Side-chain edits to a nanobody against a Myroides DUF2262 protein

The nanobody covers a face of the Myroides DUF2262 domain-containing protein built mostly from β-strands and neighbouring loops, where acidic side chains lie among aromatic and aliphatic ones.

Target sequence: MTITVKDFEVADYDQDVLQMDLAHGEEEITIAIHNMDDNLEGLLADVNTIVSDLQAFDQRGKRLIVDELYDAYCEDGSITDEAFMQGLNLISLYFTGDTAVEFMYEGGDLFGGHFLTIEMANGQFDDGVCIDG

Starting nanobody: QVQLQESGGGLVQAGGSLRLSCKASGIKIRRAIMTWYRQAPGKERELVALIAIRGYINTVDSVKGRFTISRDNVQNTVYLEMNNLKPEDTAVYYCNARVSPIGPEYWGQGTQVTVSS

Co-folded model of the target and the binder:
Amino acid sequence: MTITVKDFEVADYDQDVLQMDLAHGEEEITIAIHNMDDNLEGLLADVNTIVSDLQAFDQRGKRLIVDELYDAYCEDGSITDEAFMQGLNLISLYFTGDTAVEFMYEGGDLFGGHFLTIEMANGQFDDGVCIDG
Amino acid sequence: QVQLQESGGGLVQAGGSLRLSCKASGIKIRRAIMTWYRQAPGKERELVALIAIRGYINTVDSVKGRFTISRDNVQNTVYLEMNNLKPEDTAVYYCNARVSPIGPEYWGQGTQVTVSS
């Protein structure tokens, strides 16, 4: 399946943002693109690259979050590495051009009320985890 | 434009119940963490309850078992059901939204809840 501009709507909160919902497992995630620099073809290519293998990218993203945060937040052993990872839910992808993608997660009980954000460029996660909020 | 509009506040005797509503426009609440805060006179604004995008609910200990947050994604409305109200629950209650993947944090104008003894 190929995602095209017709799959998007303009975001009510920002006229430069296009967004859509995408099925991911039993849930939906939000795909958003920042359509500012007249590079829509490139943004759509970036979207289709990630979406074509989303389960694998999501698993890599969750692994990064576990590797960065598990010891700091769960060092008392109250939950396992696997349970921590299973509590992570991808909620959105934000595409800003030049292969840049933000992956945003919710972390259930441990991070309720906060977003967890990791950044990817050129297919590689390259920064630590930002805990928003 | 994004707007959050609270309603359902008022004066109630201790032991009573109220249901607050927060109707959102300009955003879809299914894409937001929705939170009720409250602020009593002379005090800091404090979190009361939130409902996360994937449905996880957090409720502060002081109201746990008495207050219940819920949402209706079709009506784009968040609720706070408040039971067994106490005078210390007297405050202005605010609805808050934090939208994914981007977007600012949004606040309603608040609704007054007054619990008389």

Every structure here, and every gain, loss or tie, is computed rather than measured. Numbering is sequential along each chain and follows no antibody scheme. Target residues are labelled as such, and all others are the binder's. Each step edits the incumbent, the best design so far.

Step 1. p.Ser100Leu with p.Gly103Arg versus the incumbent, in predicted binding: a tie. In CDR3, Leu100 gives up serine's hydrogen bond to target Ser92, keeps target Phe115 and reaches target Met104. Arg103 adds salt bridges to target Glu102 and Asp132 and rests on target Phe115, which Ile53 no longer touches. Gains and losses may cancel, and the starting design stays.

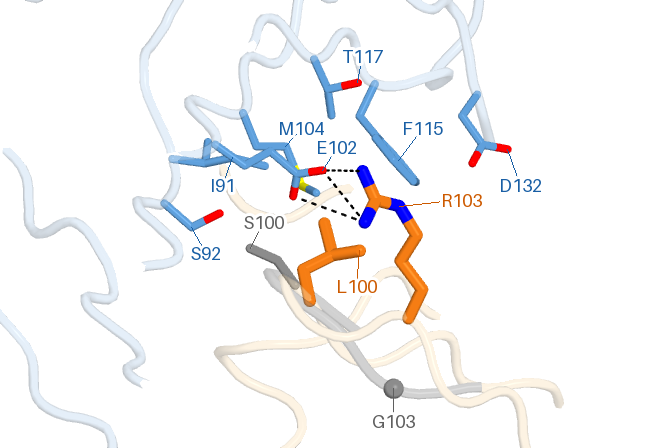
p.Ser100Leu and p.Gly103Arg near target Ser92, Glu102, Met104, Phe115 and Asp132, with old side chains gray, new ones orange and target residues blue. Each close-up shows one of several predicted models, with close polar atoms joined by dashes; only those that persist from model to model count as bonds in the text.

Step 2. The predicted affinity of the p.Ser100Pro, p.Ile102Gly variant sinks far below the incumbent's. Pro100 meets target Met104 and Phe115, but Gly102 loses isoleucine's hold on target Tyr13, Val17 and Tyr94, and the salt bridge from Arg98 to target Asp132 breaks. Uncovering that hydrophobic patch is a plausible cost, though both edits could also disturb the loop's backbone. Neither is kept.

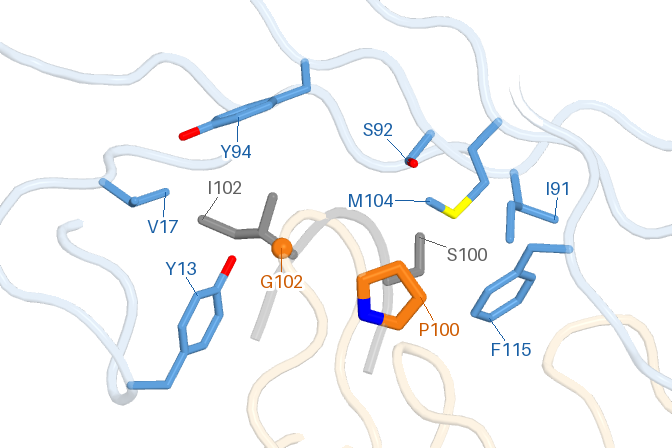
p.Ser100Pro and p.Ile102Gly near target Tyr13, Val17, Tyr94, Met104 and Phe115.

Step 3. The modelled interaction between the target and the p.Ile53Val, p.Ser100Leu, p.Gly103Arg variant benefits. Leu100 and Arg103 repeat their contacts from step 1, so the difference from that tie is Val53 in CDR2. It keeps the packing on target Ile91 and the backbone hydrogen bond to target Glu106, while shedding isoleucine's other contacts. The smaller side chain may let the loops settle better together. All three edits enter the incumbent.

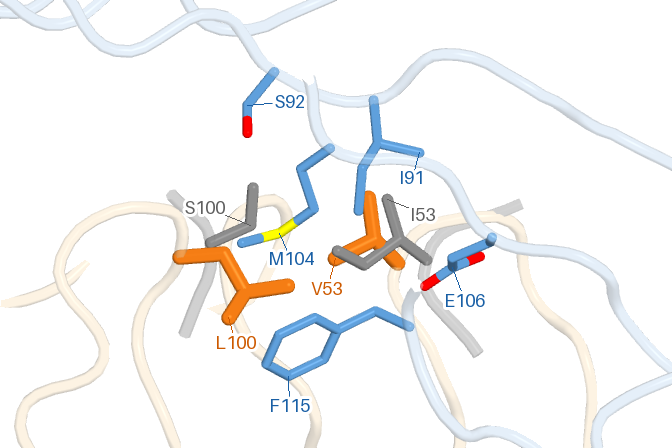
p.Ile53Val and p.Ser100Leu near target Ile91, Met104, Glu106 and Phe115.

Step 4. In this prediction, p.Gly26Ala and p.Tyr56Arg render the binder far less sticky toward the target. Ala26 in CDR1 only grazes target Asp12. Arg56 in CDR2 keeps tyrosine's contact with target Gly108 and adds a salt bridge to target Asp109. These contacts do not explain the drop, and both edits are discarded.

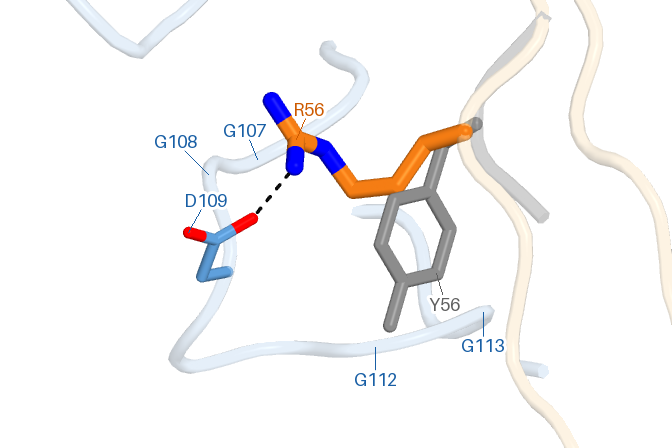
p.Tyr56Arg near target Gly108, Asp109 and Gly112.

Step 5. With p.Arg54Lys and p.Tyr56Ala, the binder is expected to bind more weakly than the incumbent. Arg54 in CDR2 hydrogen-bonds to the backbone of target Glu28 and Leu90. Lysine loses the latter bond, although it gains a salt bridge to target Glu27, while Ala56 still touches target Gly108. Arginine's broad guanidinium group may span the backbone sites better, but the missing tyrosine ring could also matter. The incumbent stands.

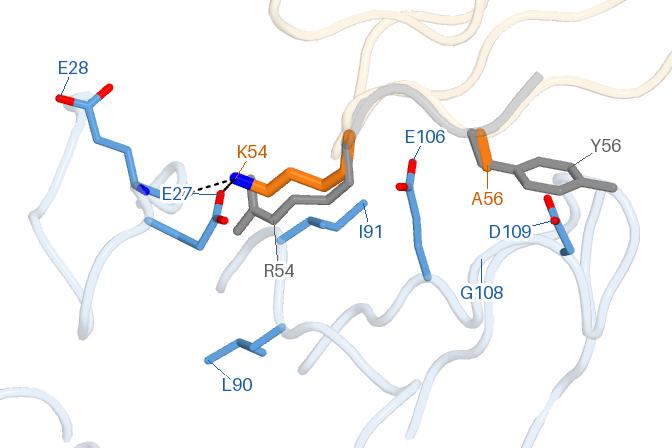
p.Arg54Lys and p.Tyr56Ala near target Glu27, Glu28, Leu90 and Gly108.

Step 6. p.Arg30Tyr with p.Ala52Ser versus the incumbent, in predicted binding: advantage to the variant. In CDR1, Tyr30 replaces a salt bridge to target Asp21 with a hydrogen bond and packing against the same residue. In CDR2, Ser52 hydrogen-bonds to target Glu106, which alanine hardly reaches. Each edit offers a hydroxyl to an acidic residue, and either could supply the gain. Both are carried forward.

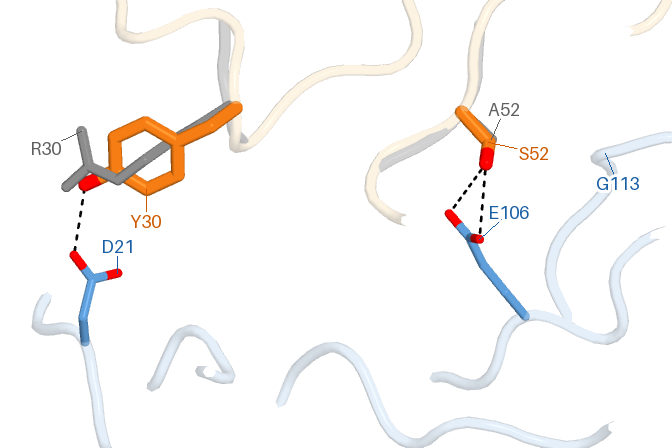
p.Arg30Tyr and p.Ala52Ser near target Asp21 and Glu106.

Step 7. The computed affinity of the p.Ser52Thr, p.Pro101Ala variant falls below the incumbent's. Thr52 preserves the hydrogen bond to target Glu106. In CDR3, Ala101 gains a backbone hydrogen bond to target Tyr13 but leaves proline's seat on target Ala32, Ser92 and Tyr94. Losing the ring's fit and rigidity seems the likelier cause. Neither edit is kept.

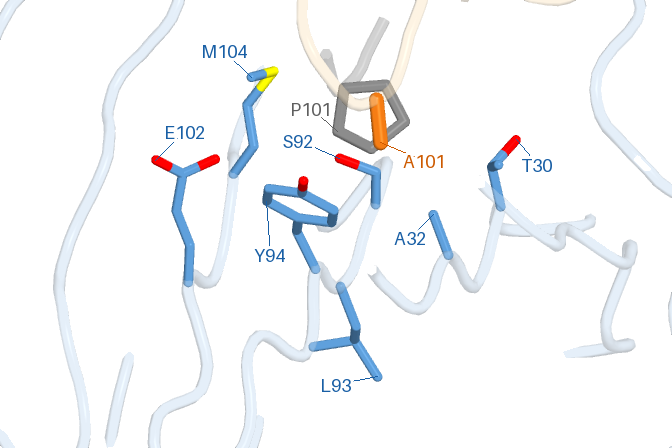
p.Pro101Ala near target Ala32, Ser92 and Tyr94.

Step 8. The modelled interaction between the target and the p.Tyr30Ile, p.Ile33Leu variant suffers badly. Ile30 has no hydroxyl for target Asp21 and makes no lasting contact, while Leu33 in CDR1 still lies against target Phe115. CDR3 also rearranges, losing packing on target Ser92 and Val17. The missing tyrosine may account for much of this, though the altered branching at position 33 could contribute. Both edits are dropped.

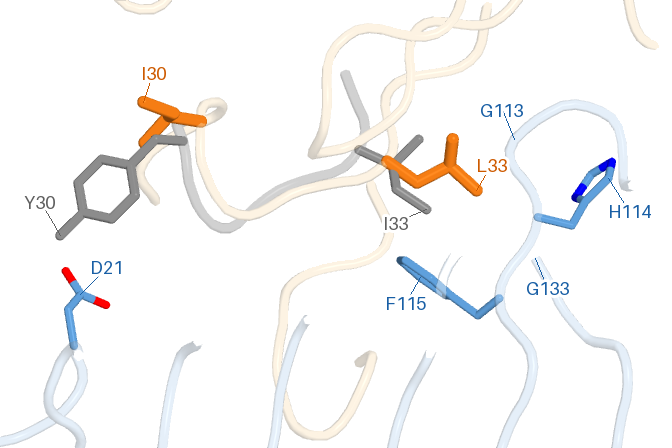
p.Tyr30Ile and p.Ile33Leu near target Asp21, Gly113 and Phe115.

Step 9. Here p.Gly26Tyr, p.Tyr30Phe and p.Val53Ile are predicted to make the binder less sticky. Tyr26 stays at the fringe of the interface. Phe30 loses the hydrogen bond and most contact with target Asp21, and Ile53 keeps its backbone bond to target Glu106 but comes off target Ile91. This fits a preference for the Tyr30 hydroxyl and the smaller Val53, without separating the edits. The incumbent stays.

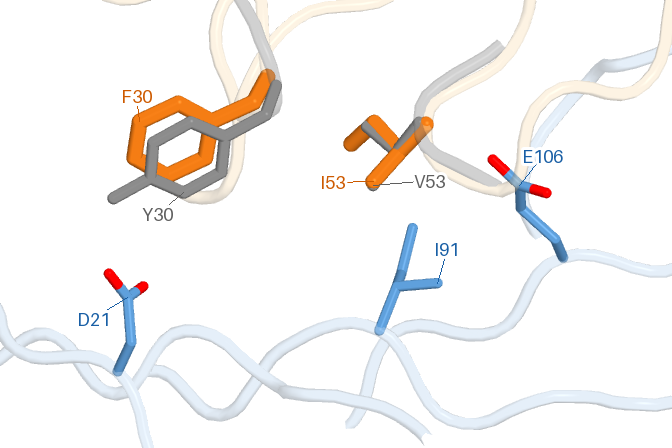
p.Tyr30Phe and p.Val53Ile near target Asp21, Ile91 and Glu106.

Step 10. With p.Arg54His, p.Val99Asp and p.Pro101Met, the binder is expected to bind far more weakly than the incumbent. The variant cannot be placed reliably on the target, so its contacts are unknown. The edits replace Arg54 with a shorter side chain, remove the Pro101 ring and put a charge where Val99 of CDR3 meets target Tyr13. Any of these could hurt, and none is kept.

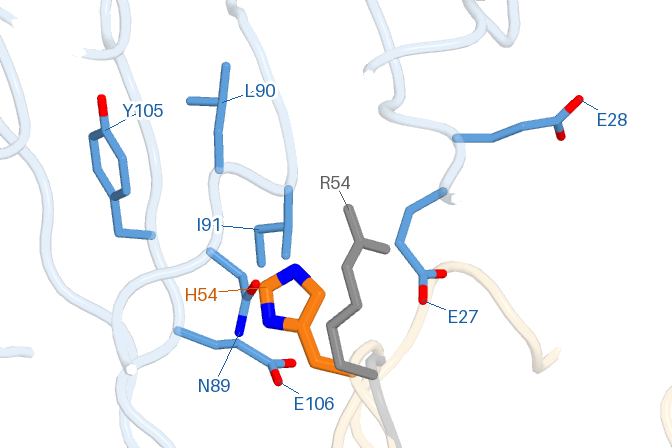
p.Arg54His, with the variant laid onto the earlier design's pose, near target Glu27, Glu28, Leu90 and Glu106.

Step 11. p.Ile27Thr with p.Leu50Phe versus the incumbent, in predicted binding: advantage to the incumbent. The smaller, polar Thr27 in CDR1 largely lets go of target Tyr13. Phe50 in CDR2 presses on target Gly113, which leucine only skims, while Leu100 loses target Phe115. Reduced packing on the target's aromatic rings may outweigh the new contact. Both edits are set aside.

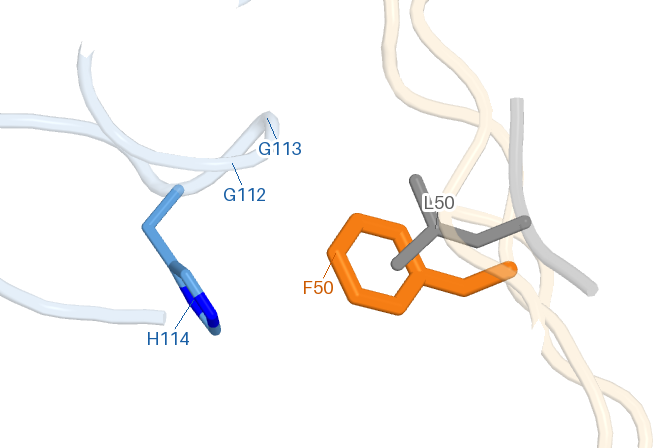
p.Leu50Phe near target Gly112, Gly113 and His114.

Step 12. The predicted affinity of the p.Arg31Ile, p.Arg103Ser variant drops far below the incumbent's. Arg31 in CDR1 pairs with target Glu9 and Asp21, whereas isoleucine only leans on target Tyr13. Ser103 loses the salt bridge to target Glu102 and most contact with target Phe115. The hydrogen bond from Tyr30 to target Asp21 also goes. Removing both positive charges probably suits this acidic surface poorly, and the arginines stay.

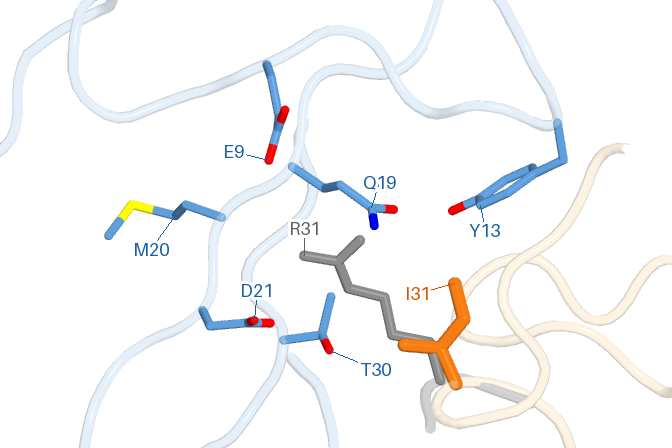
p.Arg31Ile near target Glu9, Tyr13, Gln19 and Asp21.

Step 13. The modelled interaction between the target and the p.Arg98Leu, p.Ile102Val variant benefits. In CDR3, Leu98 stays on target Phe115 but gives up the salt bridge to target Asp132. Val102 covers target Tyr13, Val17 and Tyr94, just as isoleucine does. No new contact explains the gain, although leucine may be cheaper to bury beside an aromatic ring than a charged arginine. Both edits join the incumbent.

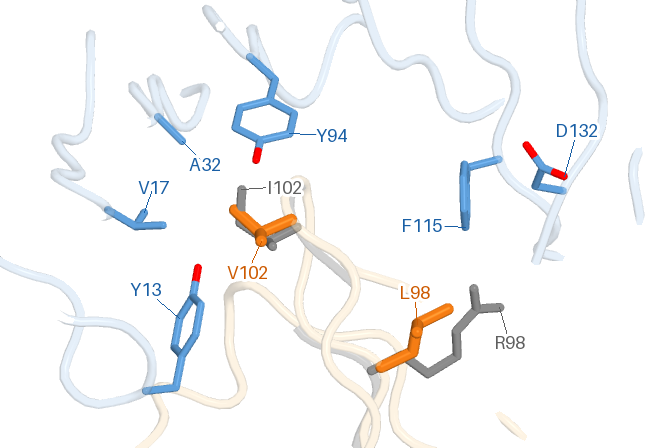
p.Arg98Leu and p.Ile102Val near target Tyr13, Val17, Tyr94, Phe115 and Asp132.

Step 14. In this prediction, p.Arg31Phe and p.Leu100Pro leave the binder far less sticky. Phe31 lies against target Asp21 and Glu28 but cannot replace arginine's salt bridges, and Tyr30 again loses its hydrogen bond. Pro100 retains leucine's partners and adds target Ile91. The contacts point toward the lost charge, though proline at position 100 also features in the large loss of step 2. Neither edit is kept.

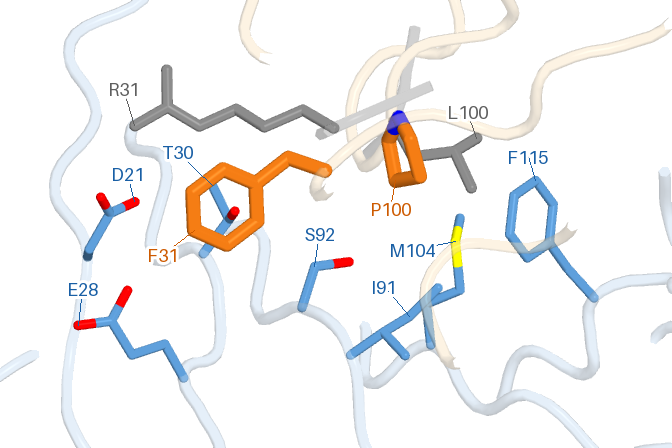
p.Arg31Phe and p.Leu100Pro near target Asp21, Glu28, Ile91, Met104 and Phe115.

Step 15. With p.Gly26Phe and p.Arg54Leu, the binder is expected to bind far more weakly than the incumbent. Phe26, like glycine, only brushes target Asp12 and Tyr13. Leu54 still meets target Ile91 and Glu106, but its side chain cannot hydrogen-bond to the backbone of target Glu28 and Leu90. The binder shifts, and Tyr30 and Asn58 lose hydrogen bonds too, suggesting that Arg54 helps set the orientation. The incumbent stands.

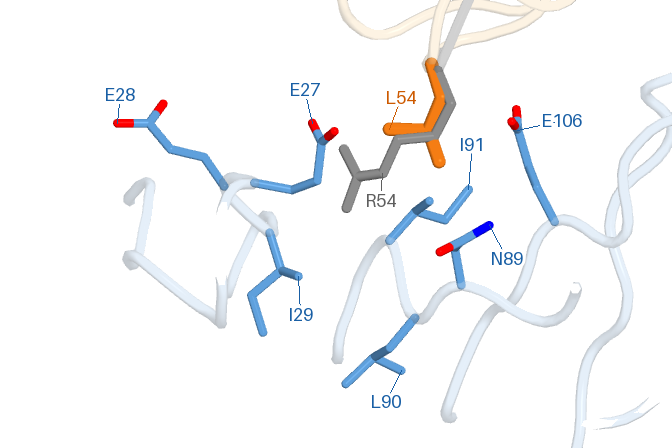
p.Arg54Leu near target Glu28, Asn89, Leu90, Ile91 and Glu106.

Step 16. p.Ile57Val with p.Pro101Arg versus the incumbent, in predicted binding: a large advantage to the incumbent. Position 57 in CDR2 has no lasting contact either way. Arg101 abandons proline's site for salt bridges to target Glu102, Glu119 and Asp132. Meanwhile Leu100 leaves target Met104 and Phe115, and Val102 leaves target Tyr13. The new charge pairs apparently cannot repay the disrupted CDR3 packing, and both edits are dropped.

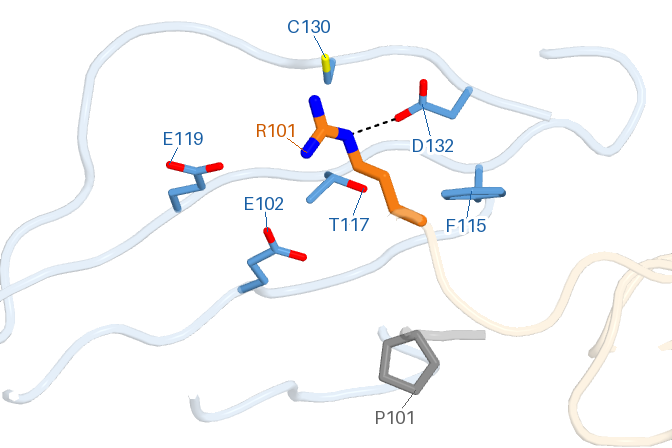
p.Pro101Arg, with the old binder laid onto the new pose, near target Glu102, Phe115, Glu119 and Asp132.

Step 17. The computed affinity of the p.Lys28Arg, p.Tyr56Asn variant stays about level with the incumbent's. Arg28 in CDR1 forms a salt bridge to target Glu9, where lysine has no stable partner. Asn56 stays on target Gly108 and hydrogen-bonds to target Glu106 in place of target Asn89. Packing lost by Val2 and Val53 may offset any gain. The incumbent is retained.

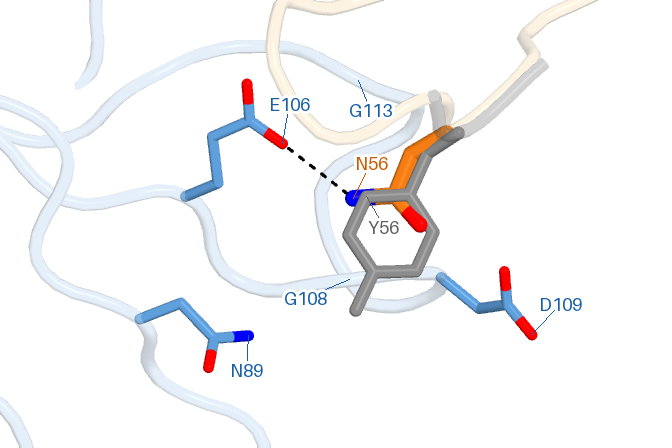
p.Tyr56Asn near target Asn89, Glu106 and Gly108.

Step 18. The modelled interaction between the target and the p.Gly26Val, p.Tyr106Phe variant is essentially unaffected. Glancing contacts firm up, with Val26 on target Asp12 and Phe106 of CDR3 on target Tyr13, but framework Val2 loses that same tyrosine. This looks like an even exchange at the rim, and neither edit is carried forward.

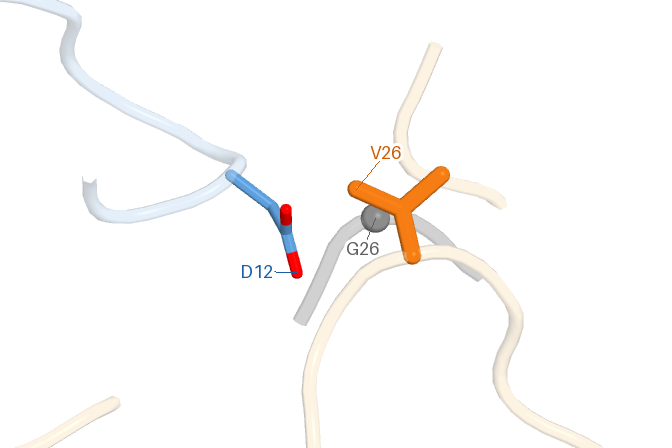
p.Gly26Val near target Asp12.

The best design overall comes from step 13 and is predicted to bind far better than the start, with a confidently modelled interface. It carries p.Arg30Tyr, p.Ala52Ser, p.Ile53Val, p.Arg98Leu, p.Ser100Leu, p.Ile102Val and p.Gly103Arg.

Final nanobody: QVQLQESGGGLVQAGGSLRLSCKASGIKIYRAIMTWYRQAPGKERELVALISVRGYINTVDSVKGRFTISRDNVQNTVYLEMNNLKPEDTAVYYCNALVLPVRPEYWGQGTQVTVSS

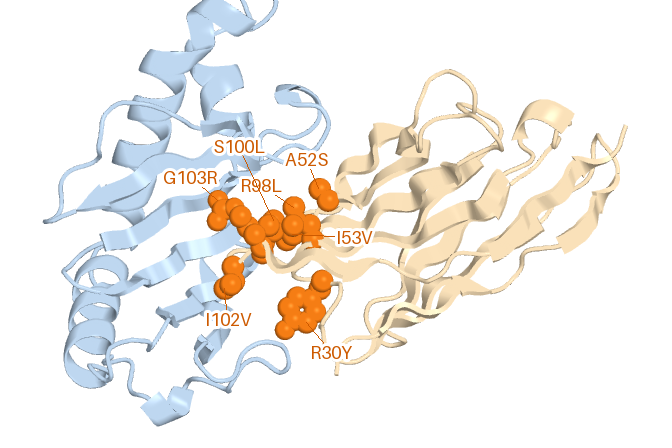
The whole final complex, with the target pale blue, the binder pale orange and side chains that differ from the start as orange spheres.

The predictions favor polar anchors in CDR1 and CDR2 alongside a largely nonpolar CDR3, though most single-position preferences are inferred from combined edits. In CDR1, they favor Tyr30 with its hydroxyl on target Asp21, Arg31 pairing with target Glu9 and Asp21, and a hydrophobic Ile27 on target Tyr13. In CDR2, they favor a small hydroxyl at position 52 for target Glu106, a compact Val53 on target Ile91, and Arg54 reaching the backbone of target Glu28 and Leu90. In CDR3, they favor leucines at 98 and 100 around target Phe115, Pro101 seated on target Ala32, Ser92 and Tyr94, a branched aliphatic residue at 102, and Arg103 beside target Glu102.

The same predictions argue against replacing Arg31, Arg54 or Pro101, removing the hydroxyl at position 30, and placing proline at 100 or glycine at 102. No variant with a larger residue at 26 comes out ahead. Although the target is acidic, extra salt bridges do not reliably improve predicted binding, particularly when they displace hydrophobic packing.